Biochemist: What is the target, and where is the site?

Structural biologist: It is a response regulator from Acetobacteraceae. The site is a helix and its neighbouring loops, mixing acidic and hydrophobic side chains.

Biochemist: The target sequence is: MPPSLSCCPEQGALVLIVEDEALQRISLMDLVEEAGYRVLEAADADQAMDVLERRSDIRIVMADVDMPGTMDGLGLVGIVRARWPSIDIIVTSGRGIPHSGTIPPRATFLPKPLNEHRVRGALEAFA

The starting antibody Fv is: VH: QVQLQQSRAELARPGASVKMSCKASGYTFTSYLIQWVKQRPGQALEWIGYISIKRGFSKNNQKFKDKATLTADKSSSTAYMQLSSLTSDDSAVYYCARITLDNTYWGQGTTLTVSS VL: DIVLTQSPAILSVTPGDSVSLSCRASQSVISNLHWYQQRSHESPRLLITYATNLASGIPSRFSGNGSGTDFTLNINSVETEDFGMYFCQQNFSDQYTFGGGTKLEIK

Structure prediction before any mutation:
């Protein structure tokens, strides 16, 4: 499927968005859907794990590593790489690039603030 | 040229209701959330709530739960806020704002004066 | 709710001075802290996102730093157009809050 395919739920790849702040999460979901993808949401790492364990069709995880809780976003994406190696990973953060070696191999880093161009480009790179 | 054009200033009596508008242009109206903010003269901003036009729900600050009702009309690209049971404490400038991941675009504000 | 305490409440300066405005959060917001400018009779204008990122169209004399609970907005060589109110805002929680503001006024 070409990455520029118009929005069609049955044709778009499924993206799990992990973001604890509701307005940012909803805004990112809207943006990713506008880019032609299907979306699922999680407000923290525990919810993300629940979704990942119940769904086999997730192709991309986009996770904010600045999340609070018992497992931060870096912990989550490390588990995703280990348990679901075919899932592509986008890491977002407002604090800039994490320490060398802390993001999984082949993951894409997108610094905040995000915008449509950056998000669309990162998603299309996995097509 | 994202623009949010808010309705004109309102003068109202205590106990009345008022409905303000926020007309969006220059972007796809349903793709972004609209938030509403109150500012009394010389005071800090207060977040009233937001509406997701695409997903059809709104969320208010608990302080404004029974005061403000947020709606939208997709066909006119217009968001609305209705304030009920007005008191003098409701006298303020009210802003609508489009929230994006990298910016916030503000309307010019609507001044509400509640006086007997 | 997360309380943002701004200081000083009023800062009187001469154009050309460099100043720092403080915003302290009642709990860590990591880097989810943003700065707005509001000139008299105008709507707010975004200056800084995520503590340190200059918003589009904002002059480079503005900068921000901090993380966690303590944040600073810096203005190097204040210009006459910079006088007005400055607010911090957090979106770490879904109950957005603003600081009380710092008024930057001509001395």
């Amino acid at each position: 499927m070409p990455p520029s395919l118009s929005c069609c739920p049955e044709q778009g790849a499924l993206v799990l968005i992990v973001e604890d702040e509701a307005l940012q999460r909803i805004s990112l979901m809207d943006l990713v859907e506008e880019a032609g993808y299907r979306v699922l949401e999680a407000a923290d790492a525990d919810q993300a794990m629940d979704v990942l364990e119940r769904r086999s069709d997730i192709r991309i995880v986009m996770a904010d590593v600045d999340m609070p809780g018992t497992m931060d976003g870096l912990g989550l994406v490390g588990i995703v790489r280990a348990r679901w190696p075919s899932i592509d990973i986008i890491v977002t953060s407002g604090r800039g690039i994490p320490h060398s070696g802390t993001i999984p191999p082949r993951a894409t880093f997108l610094p905040k603030p995000l915008n449509e161009h950056r998000v669309r480009g990162a998603l299309e790179a996995f097509a | 040229q994202v623009q949010l054009q808010q309705s004109r200033a309102e003068l109202a009596r205590p106990g009345a209701s008022v409905k303000m508008s926020c007309k969006a242009s220059g972007y796809t109206f349903t793709s972004y959330l609209i938030q509403w903010v109150k500012q009394r003269p010389g005071q800090a901003l207060e977040w009233i709530g937001y509406i997701s036009i695409k997903r059809g729900f709104s969320k208010n600050n608990q302080k404004f739960k029974d005061k403000a009702t947020l709606t939208a009309d997709k066909s006119s690209s217009t968001a609305y806020m209705q304030l009920s049971s007005l008191t003098s404490d409701d006298s303020a400038v009210y802003y609508c704002a489009r929230i994006t991941l990298d910016n916030t675009y503000w309307g010019q504000g609507t001044t509400l004066t509640v006086s007997s | 709710d997360i309380v943002l305490t701004q200081s000083p409440a009023i800062l009187s300066v001469t154009p050309g001075d460099s100043v720092s405005l403080s915003c302290r959060a009642s709990q860590s917001v990591i880097s989810n802290l943003h700065w707005y400018q509001q000139r008299s009779h105008e709507s707010p204008r975004l200056l800084i996102t995520y503590a340190t990122n200059l918003a589009s169209g904002i002059p480079s004399r503005f900068s921000g730093n901090g993380s966690g609970t303590d944040f600073t907005l810096n203005i190097n060589s204040v210009e006459t157009e910079d006088f007005g109110m400055y607010f911090c805002q957090q979106n770490f929680s879904d109950q957005y809050t603003f600081g009380g503001g710092t008024k930057l006024e001509i001395k």

Structural biologist: Numbering runs sequentially along each chain. All structures and binding effects here come from computation, not measurement. Each step is compared with the template, the best design so far.

Biochemist: Does heavy-chain Y32K do anything to binding?

Structural biologist: Yes, it is predicted to strengthen it, and joins the template. In CDR-H1, Tyr32 only grazes target Glu116, whereas lysine forms a salt bridge with target Glu34. A positive charge plausibly suits this acidic stretch of helix.

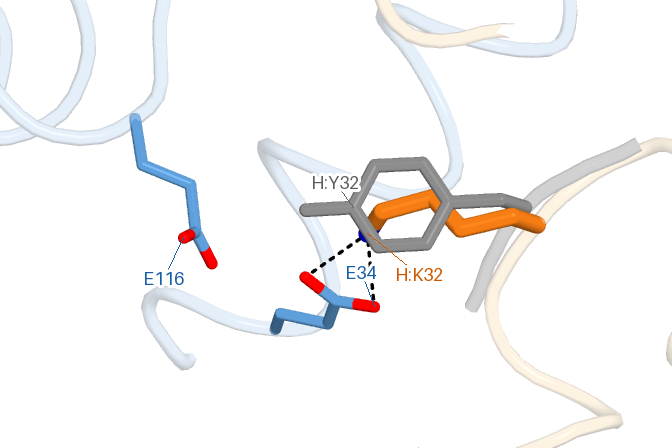
Heavy-chain Y32K near target Glu34 and Glu116, with the old side chain gray, the new one orange and target residues blue. Here and below, any dashes link polar atoms that lie close in one sampled model; the description keeps to bonds found in a majority of the models.

Biochemist: With heavy-chain I99V and light-chain S31A, would the complex be more or less stable?

Structural biologist: More stable, by prediction, so both are kept. In CDR-L1, Ala31 settles against target Gly94 and Arg95, which serine only brushed. In CDR-H3, Val99 gives up isoleucine's contact with target Leu23, and Asp102 loses a backbone hydrogen bond to target Leu114. Alanine's fit may outweigh these losses, but neither mutation is tested alone.

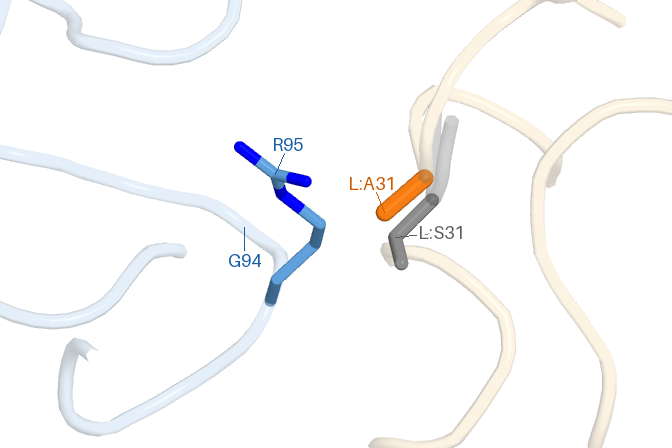
Light-chain S31A beside target Gly94 and Arg95.

Biochemist: Would heavy-chain L101F with light-chain Y50L bind less well than the template?

Structural biologist: Yes, far less well in the prediction. Heavy-chain Leu101 normally nestles among target Gln24, Ser27, Leu28 and Leu114, while light-chain Tyr50 hydrogen-bonds to target Gln24 and covers Gly94, Lys112 and Pro113. The variant has no reliable placement, so crowding by phenylalanine is only a guess.

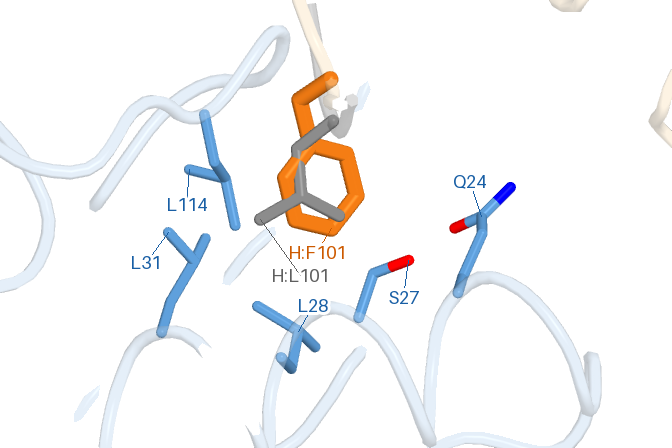
Heavy-chain L101F with target Gln24, Ser27, Leu28, Leu31 and Leu114.

Biochemist: Does light-chain N53S/D94N make the association less stable?

Structural biologist: No, the modelled association becomes more stable, and both enter the template. Ser53 retains the contact with target Pro113. In CDR-L3, Asp94 sat near the like charge of target Glu21. Neutral asparagine keeps the hydrogen bond to the target's Ala22 backbone and adds one to the Asp20 backbone. Light-chain Asn91 and Tyr96 also gain hydrogen bonds, to target Glu21 and the Leu23 backbone respectively. Relieved repulsion is a likely contributor.

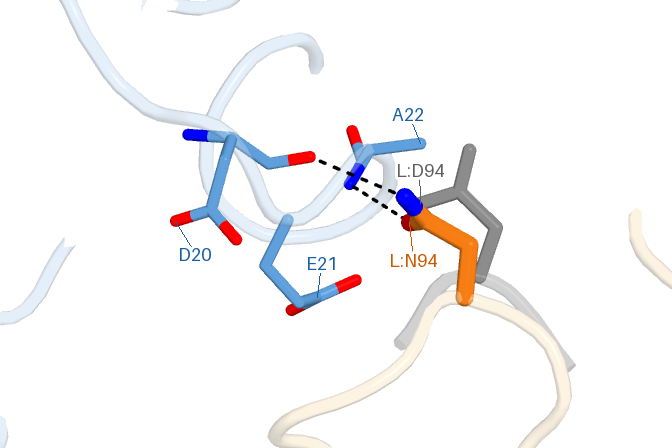
Light-chain D94N beside target Asp20, Glu21 and Ala22.

Biochemist: Does heavy-chain D102S with light-chain N94Y damage binding?

Structural biologist: It does; predicted binding suffers, so the template stands. Ser102 still meets target Pro113, but Tyr94 finds no lasting contact, and light-chain Asn91 loses its hydrogen bond to target Glu21. Tyrosine probably cannot replace the compact amide's backbone bonds.

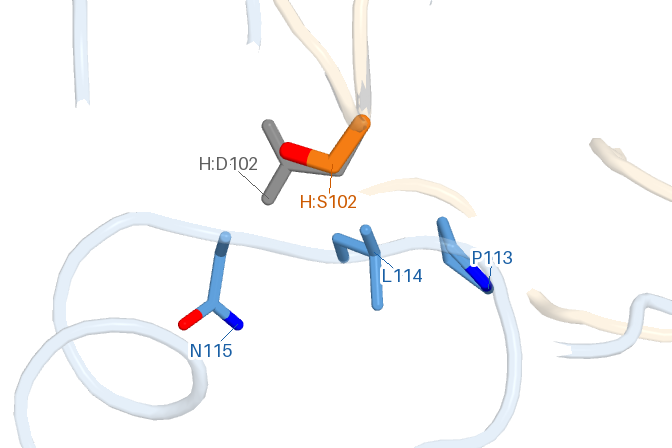
Heavy-chain D102S near target Pro113, Leu114 and Asn115.

Biochemist: Would you expect light-chain Y50V/N91W to help engage the target?

Structural biologist: No, I would expect it to hinder engagement. Val50 keeps tyrosine's packing partners. Trp91 trades the hold on target Glu21 for a backbone hydrogen bond to Gln24, and light-chain Asn94 lets go of target Asp20. Heavy-chain Lys32 regains its intermittent salt bridge, but disturbing the polar network may cost more.

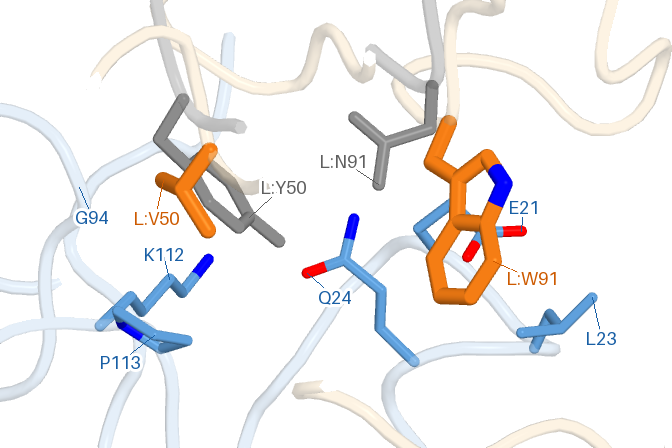
Light-chain Y50V/N91W with target Glu21, Gln24, Gly94, Lys112 and Pro113.

Biochemist: Does heavy-chain R55V/D102N change binding?

Structural biologist: Yes, it is predicted to weaken it greatly. In CDR-H2, Arg55 lies against target Met29 and forms salt bridges with Asp30 and Glu33, which valine cannot do. That seems a likelier cause than altering Asp102 beside target Pro113, though the variant's position is too uncertain to tell.

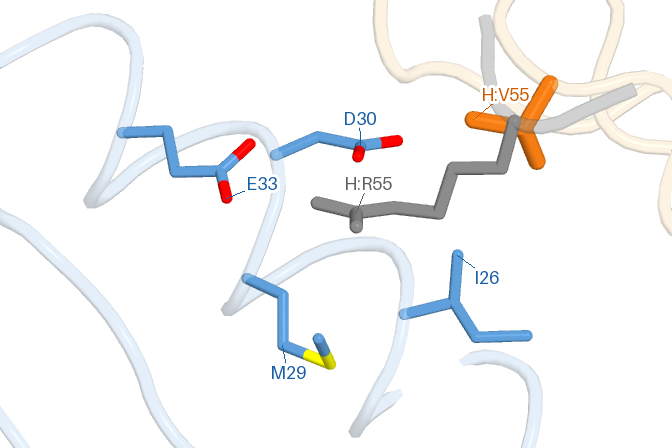
Heavy-chain R55V, laid onto the earlier design's pose, with target Ile26, Met29, Asp30 and Glu33.

Biochemist: Would heavy-chain L33Y/R55L leave the complex more or less stable?

Structural biologist: Much less stable, the model suggests, again with no dependable placement. Arginine's charge is gone, and a bulkier polar ring replaces Leu33, which rested on target Leu23 and Ile26. Either could be responsible.

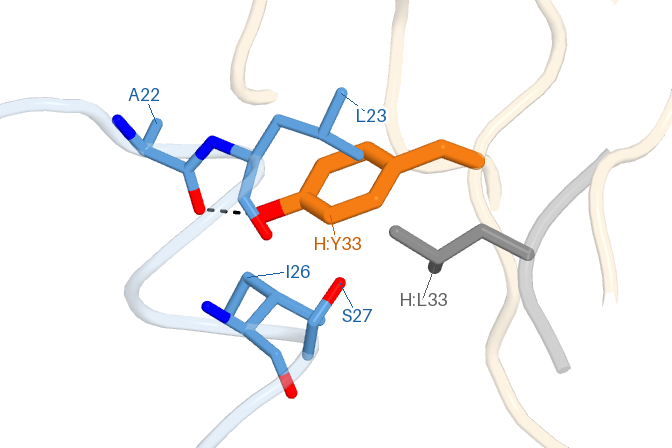
Heavy-chain L33Y with target Ala22, Leu23, Ile26 and Ser27.

Biochemist: Would light-chain A31S/N94D bind less well than the template?

Structural biologist: Yes, less well by prediction. These reversions loosen the contact with target Gly94, drop the hydrogen bond to the Asp20 backbone and return a negative charge near Glu21. That fits a preference for a neutral amide at light-chain position 94.

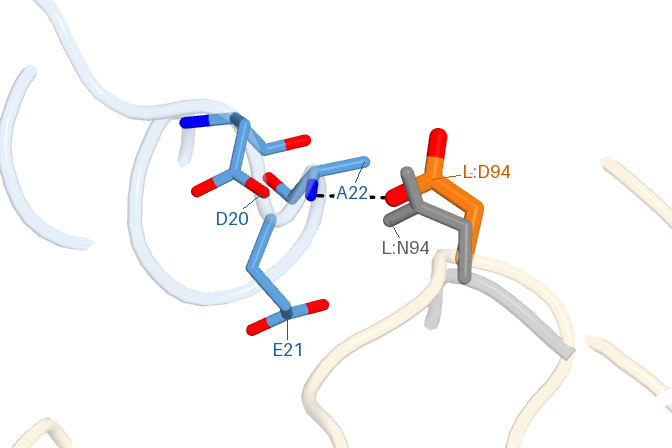
Light-chain N94D beside target Asp20, Glu21 and Ala22.

Biochemist: Does heavy-chain L33Y with light-chain Y50F destabilize the association?

Structural biologist: Yes, the computed association is far less stable. Tyr33 keeps target Leu23 but loses Ile26, Phe50 shifts from target Gly94 toward Gln24, and light-chain Tyr96 loses its bond to the target's Leu23 backbone. Both L33Y variants fare badly, which suggests leucine fits better, though neither isolates it.

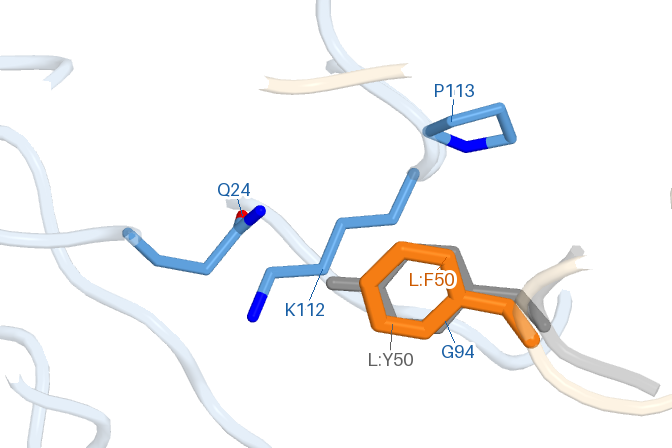
Light-chain Y50F with target Gln24, Gly94, Lys112 and Pro113.

Biochemist: Does heavy-chain S31L/K32Y harm binding?

Structural biologist: It doesn't; predicted binding holds about level, and the template stays. Leu31 leans on target Glu34, which serine hardly reached. Neither lysine nor tyrosine at position 32 holds a consistent contact now, so the earlier salt bridge looks dispensable, unless leucine compensates.

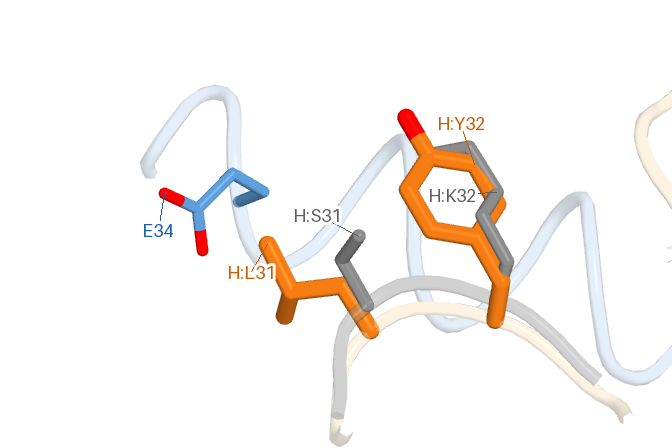
Heavy-chain S31L/K32Y near target Glu34.

Biochemist: Should heavy-chain S52I/L101Y help engagement?

Structural biologist: No, it is expected to hinder it severely, and no trustworthy arrangement emerges. Ser52 only skimmed target Ile26, while Leu101 filled the recess by target Leu28 and Leu114. Both aromatic replacements at 101 accompany large losses, hinting at limited room, although each has a companion mutation.

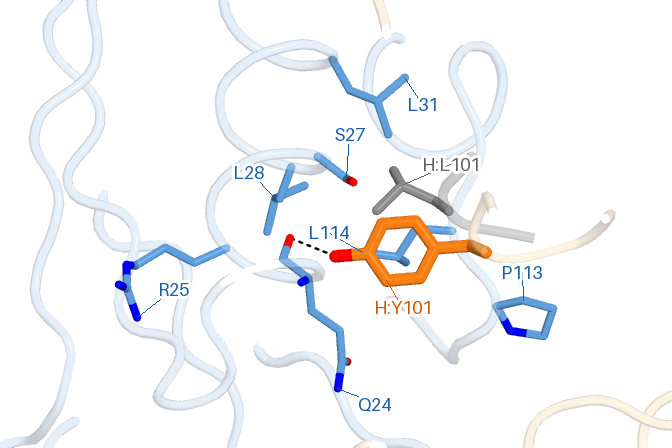
Heavy-chain L101Y with target Gln24, Ser27, Leu28, Leu31 and Leu114.

Biochemist: Does heavy-chain R55K/D102A affect binding?

Structural biologist: Yes, predicted binding weakens. Lysine keeps the charge yet scarcely reaches target Met29, Asp30 and Glu33. Ala102 pulls back from target Pro113, and light-chain Tyr96 loses its backbone bond. Arginine's reach and broad guanidinium group may matter as well as its charge.

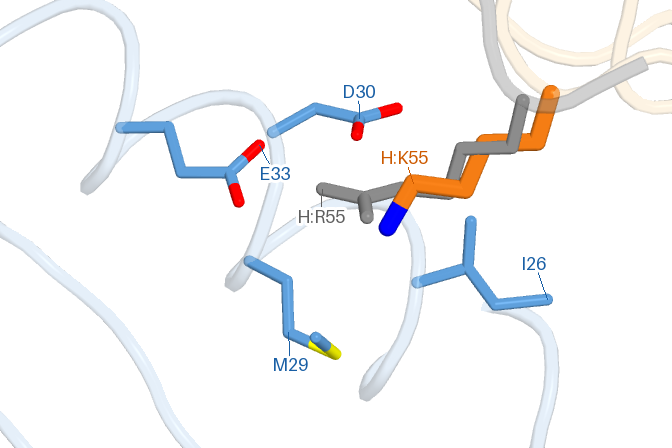
Heavy-chain R55K with target Ile26, Met29, Asp30 and Glu33.

Biochemist: Would light-chain A31S/T49M make the complex more or less stable?

Structural biologist: About equally stable in the model, so neither is kept. Ser31 swaps packing for a hydrogen bond to the target's Gly94 backbone, framework Met49 meets target Pro113 as threonine did, and heavy-chain Asp102 picks up target Asn115. Serine's tolerance here points toward N94D as the cost in the earlier double reversion.

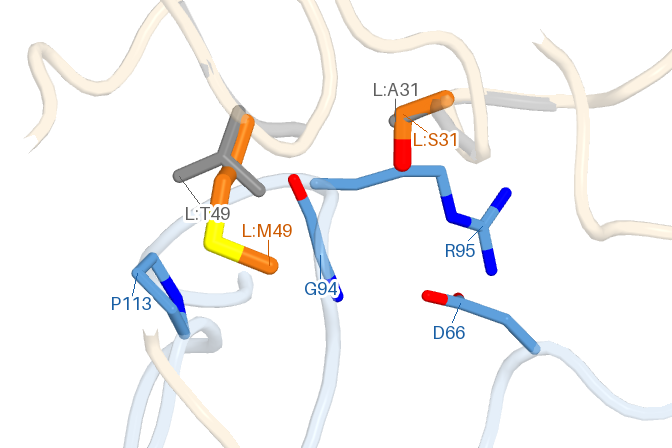
Light-chain A31S/T49M with target Asp66, Gly94, Arg95 and Pro113.

Biochemist: Which design is best overall?

Structural biologist: The one with heavy-chain Y32K/I99V and light-chain S31A/N53S/D94N, predicted to bind far better than the start, with a confidently modelled interface.

Its sequence is: VH: QVQLQQSRAELARPGASVKMSCKASGYTFTSKLIQWVKQRPGQALEWIGYISIKRGFSKNNQKFKDKATLTADKSSSTAYMQLSSLTSDDSAVYYCARVTLDNTYWGQGTTLTVSS VL: DIVLTQSPAILSVTPGDSVSLSCRASQSVIANLHWYQQRSHESPRLLITYATSLASGIPSRFSGNGSGTDFTLNINSVETEDFGMYFCQQNFSNQYTFGGGTKLEIK

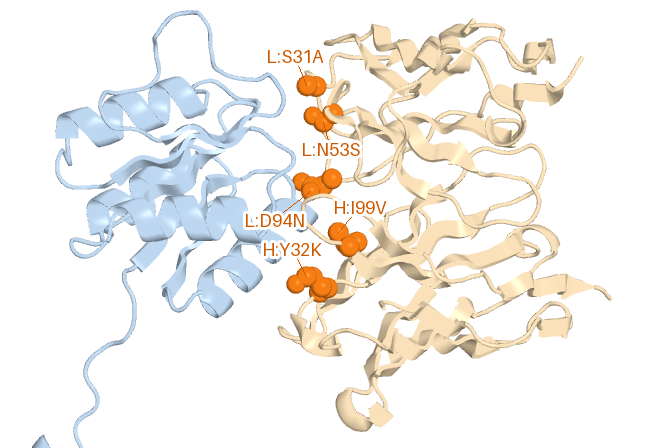
The final complex, with the target pale blue, the binder pale orange and side chains that differ from the start as orange spheres.

Biochemist: So what does this target want from a binder?

Structural biologist: The predictions favor positive charge facing target Asp30 and Glu33, from heavy-chain Arg55 and Lys54. They favor heavy-chain Leu33, Tyr50 and Phe57 over the target's Leu23 and Ile26 patch, and heavy-chain Leu101 beside target Leu28 and Leu114. Around target Glu21, they favor neutral hydrogen bonders: light-chain Asn91, Asn94 and Tyr96. Light-chain Tyr50 and a small residue at 31 cover the target's loops near Pro113 and Gly94. With the caution that these mutations came in pairs, the predictions argue against aromatics at heavy-chain 33 and 101, replacing heavy-chain Arg55 or light-chain Tyr50, bulky rings at light-chain 91 and 94, and negative charge near target Glu21.